Nanobody mutations against a DUF7668 domain-containing protein from Myxococcota

Target sequence: MDVKLMGQVRRLIEDLAAGRYAAIAADGRAGRLTEAELRTAVEQYGRTLVPMPSDGERLVAIHEQTSQPDAVTLDVPLWTREEGRSDLTLSVTAIKQGEAYTVEVDDLHVL

Starting nanobody (VHH): QVQLQESGGGSVQPGGSLTLSCAASGYTFSRYSMGWFRQAPGKENEGVAAISHNGRYTTYADSVKGRFTISRDNAKDTVYLRMNSLKPEDTAIYYCASMLLLLGFRGNPDYWGQGTQVTVSS

Folding the sequences together gives this model.
Amino acid sequence: MDVKLMGQVRRLIEDLAAGRYAAIAADGRAGRLTEAELRTAVEQYGRTLVPMPSDGERLVAIHEQTSQPDAVTLDVPLWTREEGRSDLTLSVTAIKQGEAYTVEVDDLHVL
Amino acid sequence: QVQLQESGGGSVQPGGSLTLSCAASGYTFSRYSMGWFRQAPGKENEGVAAISHNGRYTTYADSVKGRFTISRDNAKDTVYLRMNSLKPEDTAIYYCASMLLLLGFRGNPDYWGQGTQVTVSS
């Protein structure tokens, strides 16, 4: 996994865990969700999100998009204080722009 | 007005197949996850299958895994439930439901259909 991409994913998770939904929405990382929709999804799940542990990166799944060659989809397991590894999963769209990545939420789901 | 209209229910013998359809209108279907729920007489409503807004993620109740397939066509605003190898215990009213995010079968869907009867008997 690209170090810059993982850094963006970890920053997004840290902001989610800190409840910084307004910041996520303001800089375009909320993707298809509004600030209110993102807040409601996390808060209604009812567990306490924590940052990804250092060994959590190996659980991130990457899927290339054939329709958007500069984009990948990441399935990012989330972690909670109550559960450790949670069944709540963050789906992220990452777009490479030169040497940098932009990331945005696509989905939060429990399967 | 949001409407979810199920169709395709009916009677079938054990081992038979049915496909349910749910046509959606009055909202942006492609933003929402969709689910199928069922309620048998004297039992609580239970989740059967659900599919994310873009179709990438699906989940199934253990009792239907390998027999039922959920799918969606966002161009037609329609979700489907293909049911194979039907058993008498699959007899129920089947409801289509819409929810913004696929959070298992927990929570309250935003919209519900009226239901369609599926009966599996000899």

The site combined target helix residues (E37, A41, Q44, Y45), strand residues (T73, D75, S91, D106 to H109) and loop residues such as R32, L33, L88, V110 and L111. At the start, the binder's CDR1 met target R32 and E37, CDR2 lay mainly over the strands, and CDR3 reached from E37 and A41 to the target's C-terminus. Numbering is sequential along each chain, without an antibody scheme. All structures and binding effects were computed, not measured, and may be mistaken.

Round 1. Y57R in CDR2 gave a large predicted loss. The tyrosine had hydrogen-bonded to target D75 and S91 while resting against H109 and L111. Arginine formed a salt bridge with D75 and a hydrogen bond to H109 but left S91 and L111, and binder L102 lost its backbone bond to target V110. A charge pair apparently could not replace the ring's fit.

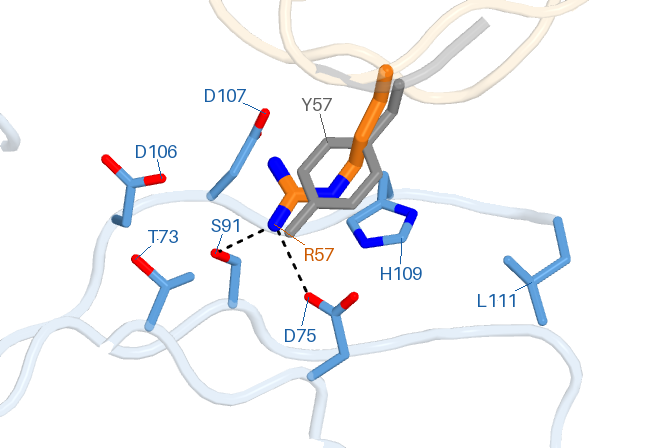
Y57R near target D75, S91, H109 and L111, with the old side chain gray, the new one orange and target residues blue. Each close-up shows one of several predicted models, with close polar atoms joined by dashes; the text goes by what most predictions agree on, which may be fewer bonds.

Round 2. With L103P in CDR3, the modelled interaction became much weaker. Leucine had packed against target H109, whereas proline only grazed L108, H109 and V110. The backbone bond of neighboring binder L102 moved from target V110 to L108, suggesting that proline's rigid ring distorted the pairing of the two chains.

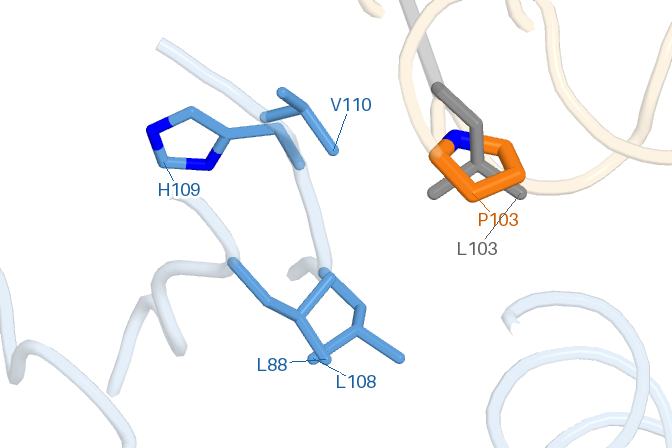
L103P beside target L108, H109 and V110.

Round 3. L102G lowered computed binding. Glycine kept the backbone bond to target V110 and added others to D107 and L108, but had no side chain to lay against L111. Binder L103 and G104 also lost their contacts, so the new hydrogen bonds probably did not repay the lost packing and added flexibility.

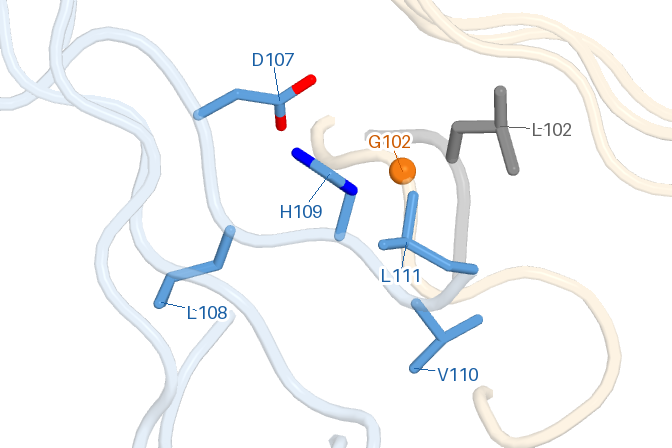
L102G along target D107 to L111.

Round 4. G104M was strongly disfavored by the calculation. The glycine backbone had hydrogen-bonded to that of target V110. Methionine found no lasting contact, and binder L102 came away from target L111. The loop may need glycine's small size or conformational freedom to approach this closely.

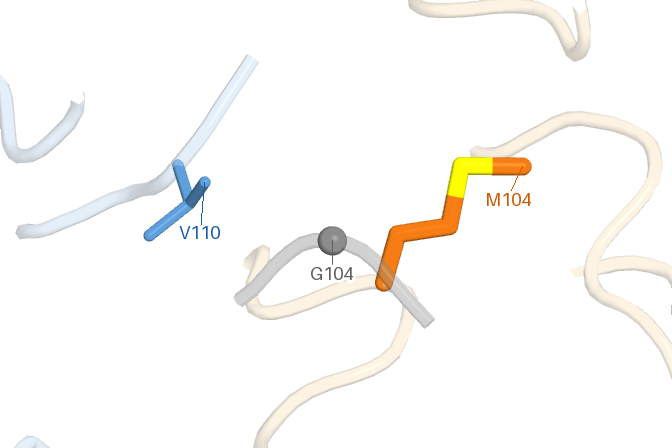
G104M next to target V110.

Round 5. The Y57Q variant was predicted to bind more weakly. Glutamine touched target H109 and hydrogen-bonded to it, but gave up tyrosine's contacts with D75, S91 and L111. As with arginine, binder R56 and T59 lost their packing too. A flexible polar chain again seemed a poor substitute for a ring bearing a hydroxyl.

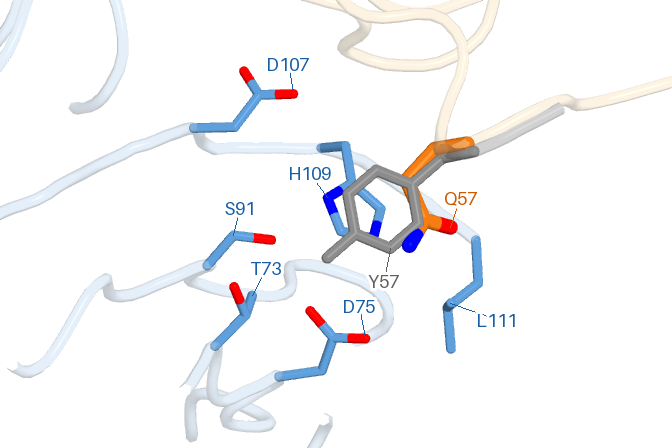
Y57Q among target D75, S91, H109 and L111.

Round 6. L101K brought a large predicted loss. Leucine had sat against target A41, but the lysine variant could not be placed reliably, leaving no contacts to compare. The cost of bringing a charge onto a nonpolar spot was a plausible cause.

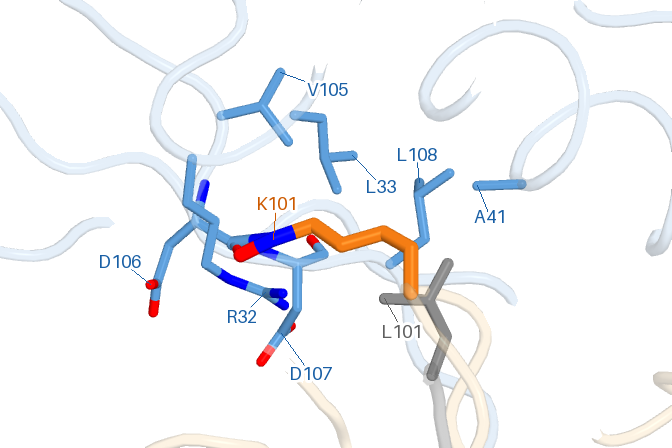
L101K with target R32, L33, A41 and L108.

Round 7. Computed binding went down with N54Q in CDR2. Asparagine had only brushed target D106, and the longer glutamine held no stable contact. That small difference did not clearly explain the result.

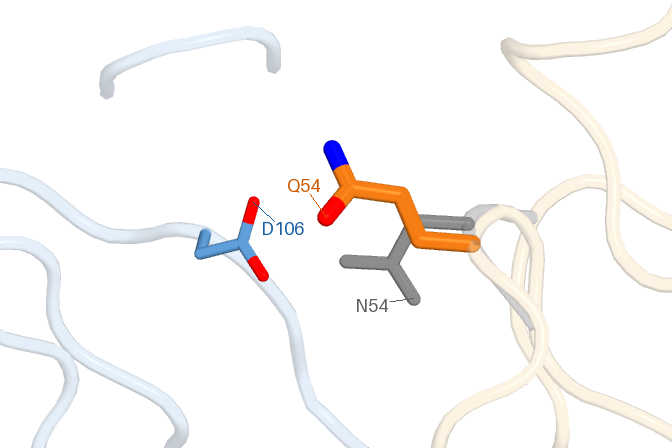
N54Q near target D106.

Round 8. L101D made the modelled interaction far weaker. Aspartate still touched target A41, and new hydrogen bonds appeared elsewhere, but binder Y57, T59 and L102 all lost hold of target L111. With both charges now disfavored, position 101 appeared to need a nonpolar side chain.

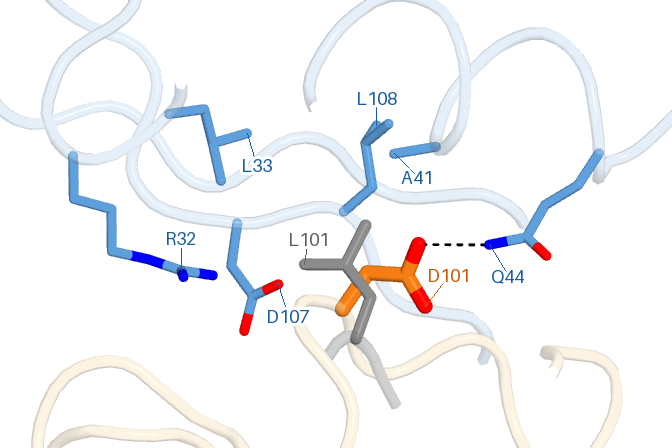
L101D with target L33, A41, Q44 and D107.

Round 9. L103Y produced a predicted gain. Where leucine had packed only against target H109, tyrosine also reached Q44, Y45, L88 and L108 and hydrogen-bonded to the backbone of A41. The ring likely filled the space between helix and strand, with its hydroxyl as an anchor. This variant replaced the starting nanobody as the best design so far.

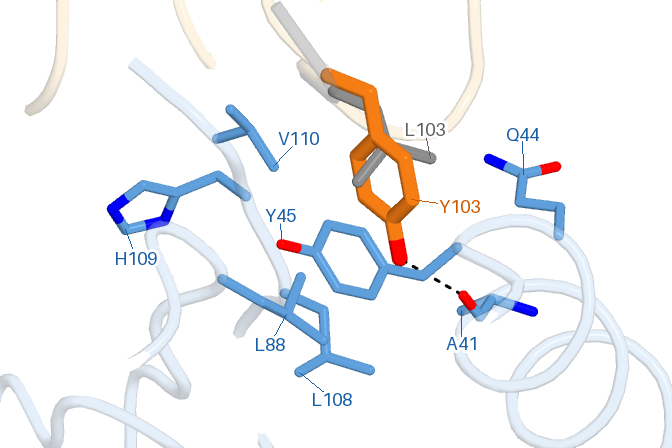
L103Y among target A41, Q44, Y45, L88, L108 and H109.

Round 10. L101F+G104R sent computed binding sharply down from the L103Y design. Phenylalanine spread beyond target A41 to L33, E37, D107 and L108, while arginine traded glycine's backbone bond to target V110 for a hydrogen bond to Q44. Binder L102 lost its V110 bond as well. The broken backbone pairing may have outweighed the added packing, though the two mutations were not separated.

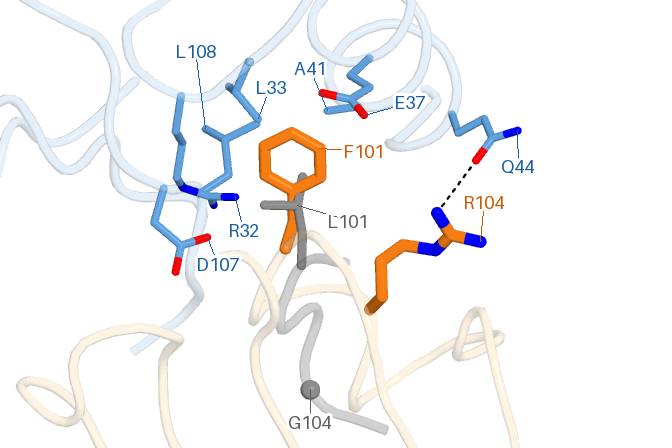
L101F+G104R with target L33, E37, A41, Q44 and L108.

Round 11. With L100F, the nanobody was predicted to bind more tightly. Phenylalanine kept leucine's contact with target E37 and added L33, and binder R106 regained a salt bridge to target D87 seen in the starting complex. The broader ring presumably covered more nonpolar surface. L100F+L103Y became the best design so far.

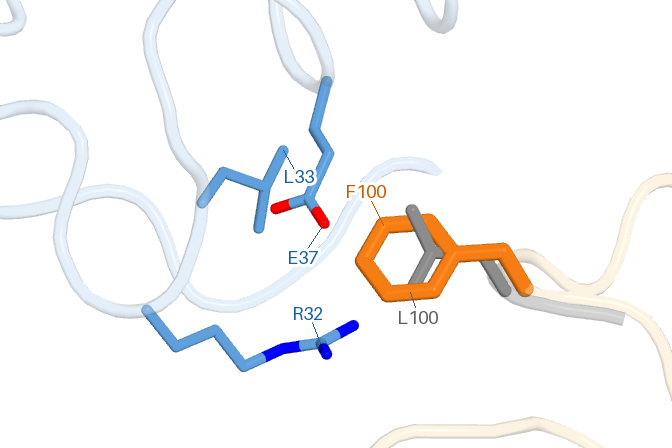
L100F beside target R32, L33 and E37.

Round 12. Y103L+R106G was disfavored by the calculation. Returning to leucine removed the hydrogen bond to target A41 and shrank a broad patch of packing to H109 alone, while glycine removed the salt bridge to target D87. From this pair alone, the cost could not be assigned to either mutation.

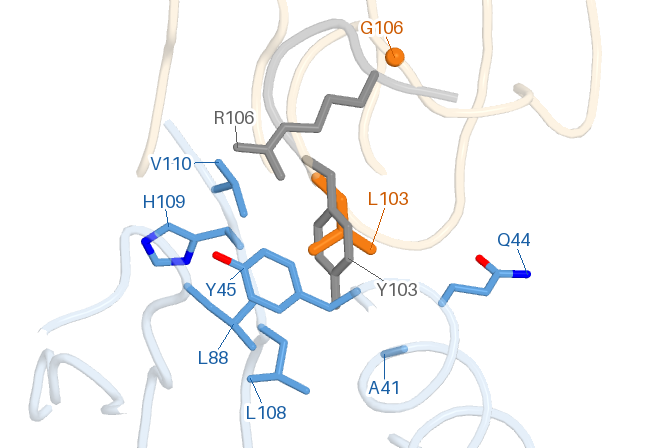
Y103L+R106G with target A41, Q44, Y45, L88 and H109.

Round 13. Y103L by itself caused a large predicted loss. Leucine merely skimmed the surface that tyrosine had covered and could not hydrogen-bond to target A41, supporting the reading of round 9. The milder drop in round 12 hinted that binder R106 was dispensable despite its salt bridge.

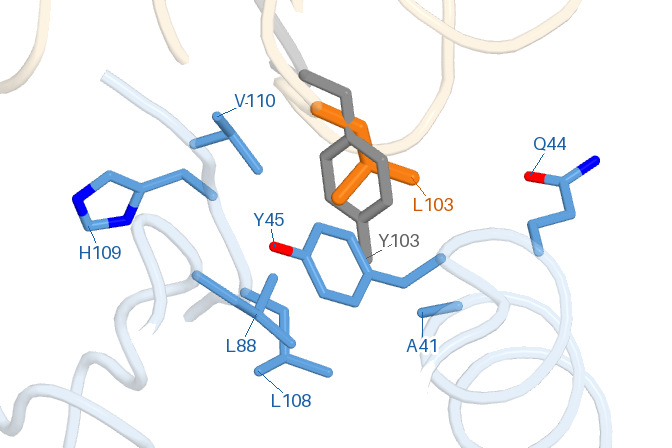
Y103L among target A41, Q44, Y45, L88 and L108.

Round 14. The modelled interaction weakened greatly with L102D+G104T. Both original residues had bonded to the backbone of target V110, and the leucine had also lain against L111. No dependable bound arrangement emerged. A charge beside target L111, a branched residue in place of glycine, or both could have been responsible.

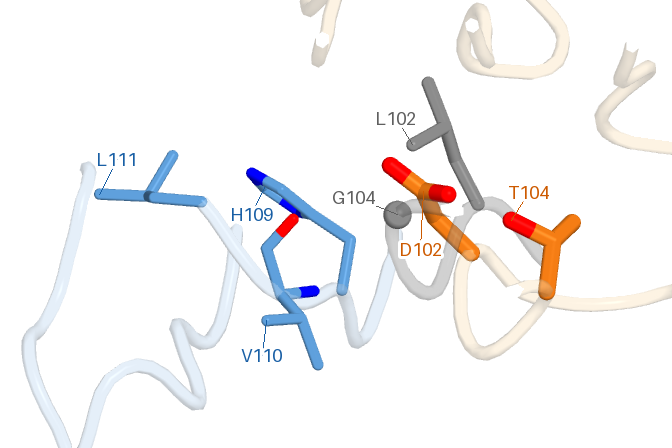
L102D+G104T along target H109, V110 and L111.

Round 15. H53T+L102I was predicted to bind much more weakly. Histidine had hydrogen-bonded to target R32 and packed against R32 and D107, while leucine had held V110 and L111. The variant's position on the target was too uncertain for contacts to explain the loss or divide it between the mutations.

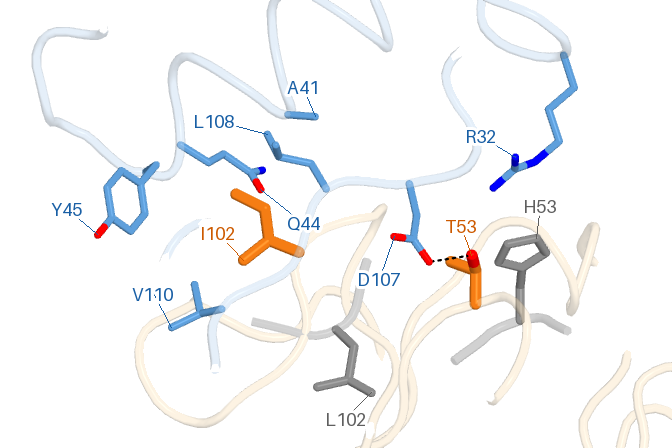
H53T+L102I with target R32, D107, L108 and V110.

Round 16. For N54R+L101W, computed binding fell steeply. Arginine turned a hydrogen bond with target D106 into a salt bridge, and tryptophan extended from A41 to L33, D107 and L108. However, binder L102 left target L111, and binder R106 left target D87. As in round 10, a bulky ring at 101 may have displaced CDR3, but neither round tested that alone.

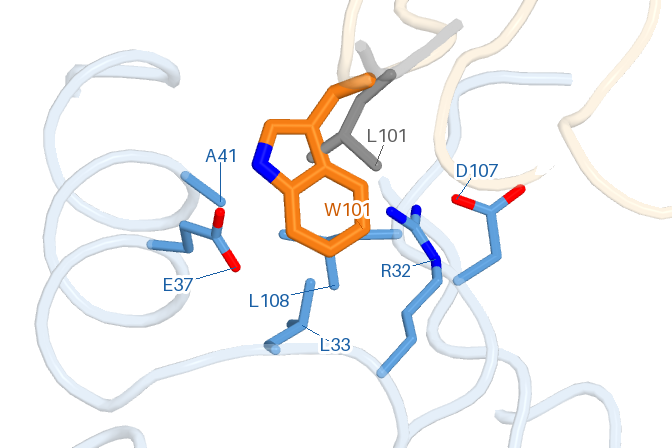
L101W among target L33, A41, D107 and L108.

Round 17. The calculation heavily disfavored H53Y+L102A. Tyrosine hydrogen-bonded to target D106 instead of R32, and alanine retained leucine's contacts with V110 and L111. Nearby, binder G104 lost its backbone bond to target V110 and binder Y103 slipped off target L108. Either mutation might have unsettled the loop.

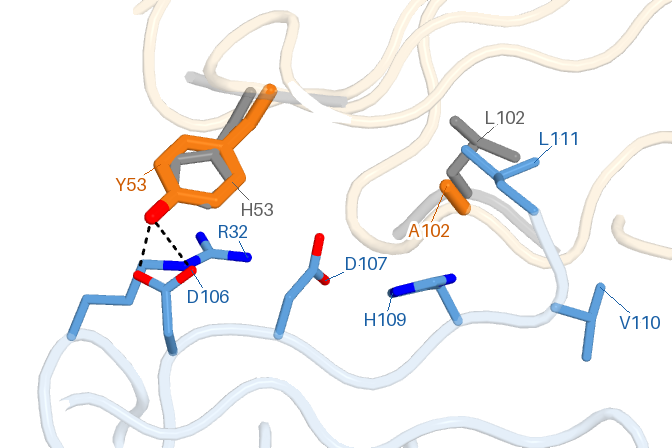
H53Y+L102A with target R32, D106, V110 and L111.

Round 18. L102I+R106G raised computed binding, and both mutations were kept. Isoleucine preserved the backbone bond to target V110 and the packing against L111. Glycine gave up the salt bridge to target D87, while binder R56 gained one with target D106 and binder Y103 lost contact with target L108, H109 and V110. These mixed changes did not clearly explain the gain. Isoleucine's preference for extended backbones may have helped, and rounds 12 and 13 hinted at a benefit from R106G, but neither was tested alone.

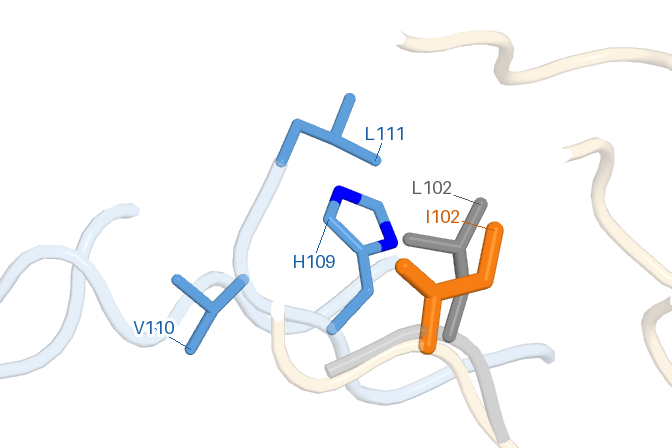
L102I beside target H109, V110 and L111.

The best design overall carried L100F+L102I+L103Y+R106G, all in CDR3. It was predicted to bind far more tightly than the starting nanobody, and its interface was modelled with confidence.

Final nanobody: QVQLQESGGGSVQPGGSLTLSCAASGYTFSRYSMGWFRQAPGKENEGVAAISHNGRYTTYADSVKGRFTISRDNAKDTVYLRMNSLKPEDTAIYYCASMFLIYGFGGNPDYWGQGTQVTVSS

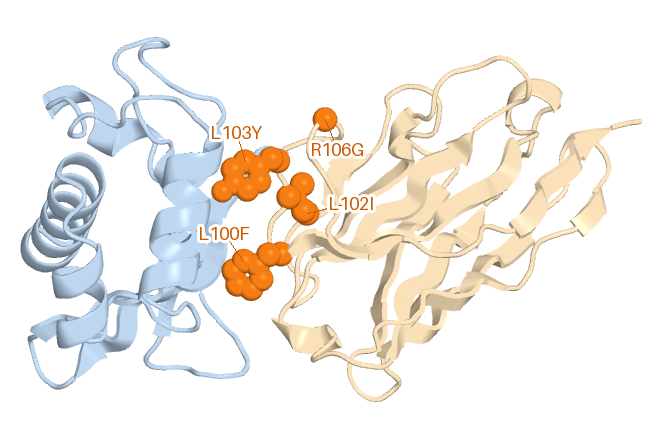
The final complex, with the target pale blue, the binder pale orange and side chains that differ from the start as orange spheres.

For this target, the predictions favor a CDR3 that pairs its backbone with target V110 through binder positions 102 and 104. They prefer glycine at 104 and a sizeable aliphatic side chain at 102, leucine or isoleucine, against target L111. Around that pairing they favor tyrosine at 103, reaching target A41, Q44, Y45 and L88, phenylalanine at 100 over target L33 and E37, and leucine at 101 against target A41. The salt bridge from binder position 106 appears unnecessary.

In CDR2, the predictions favor tyrosine at 57, which combines ring packing with hydrogen bonds to target D75 and S91, and asparagine over glutamine at 54. Binder H53 and R31 both hold target R32 in the model, although H53 was changed only in pairs and R31 never. The calculations argue against charge at 101, proline at 103, glycine at 102, a side chain at 104 and flexible polar replacements at 57, and less certainly against large rings at 101. Extra contacts did not reliably raise computed binding, especially when they came at the expense of those with target V110 or L111.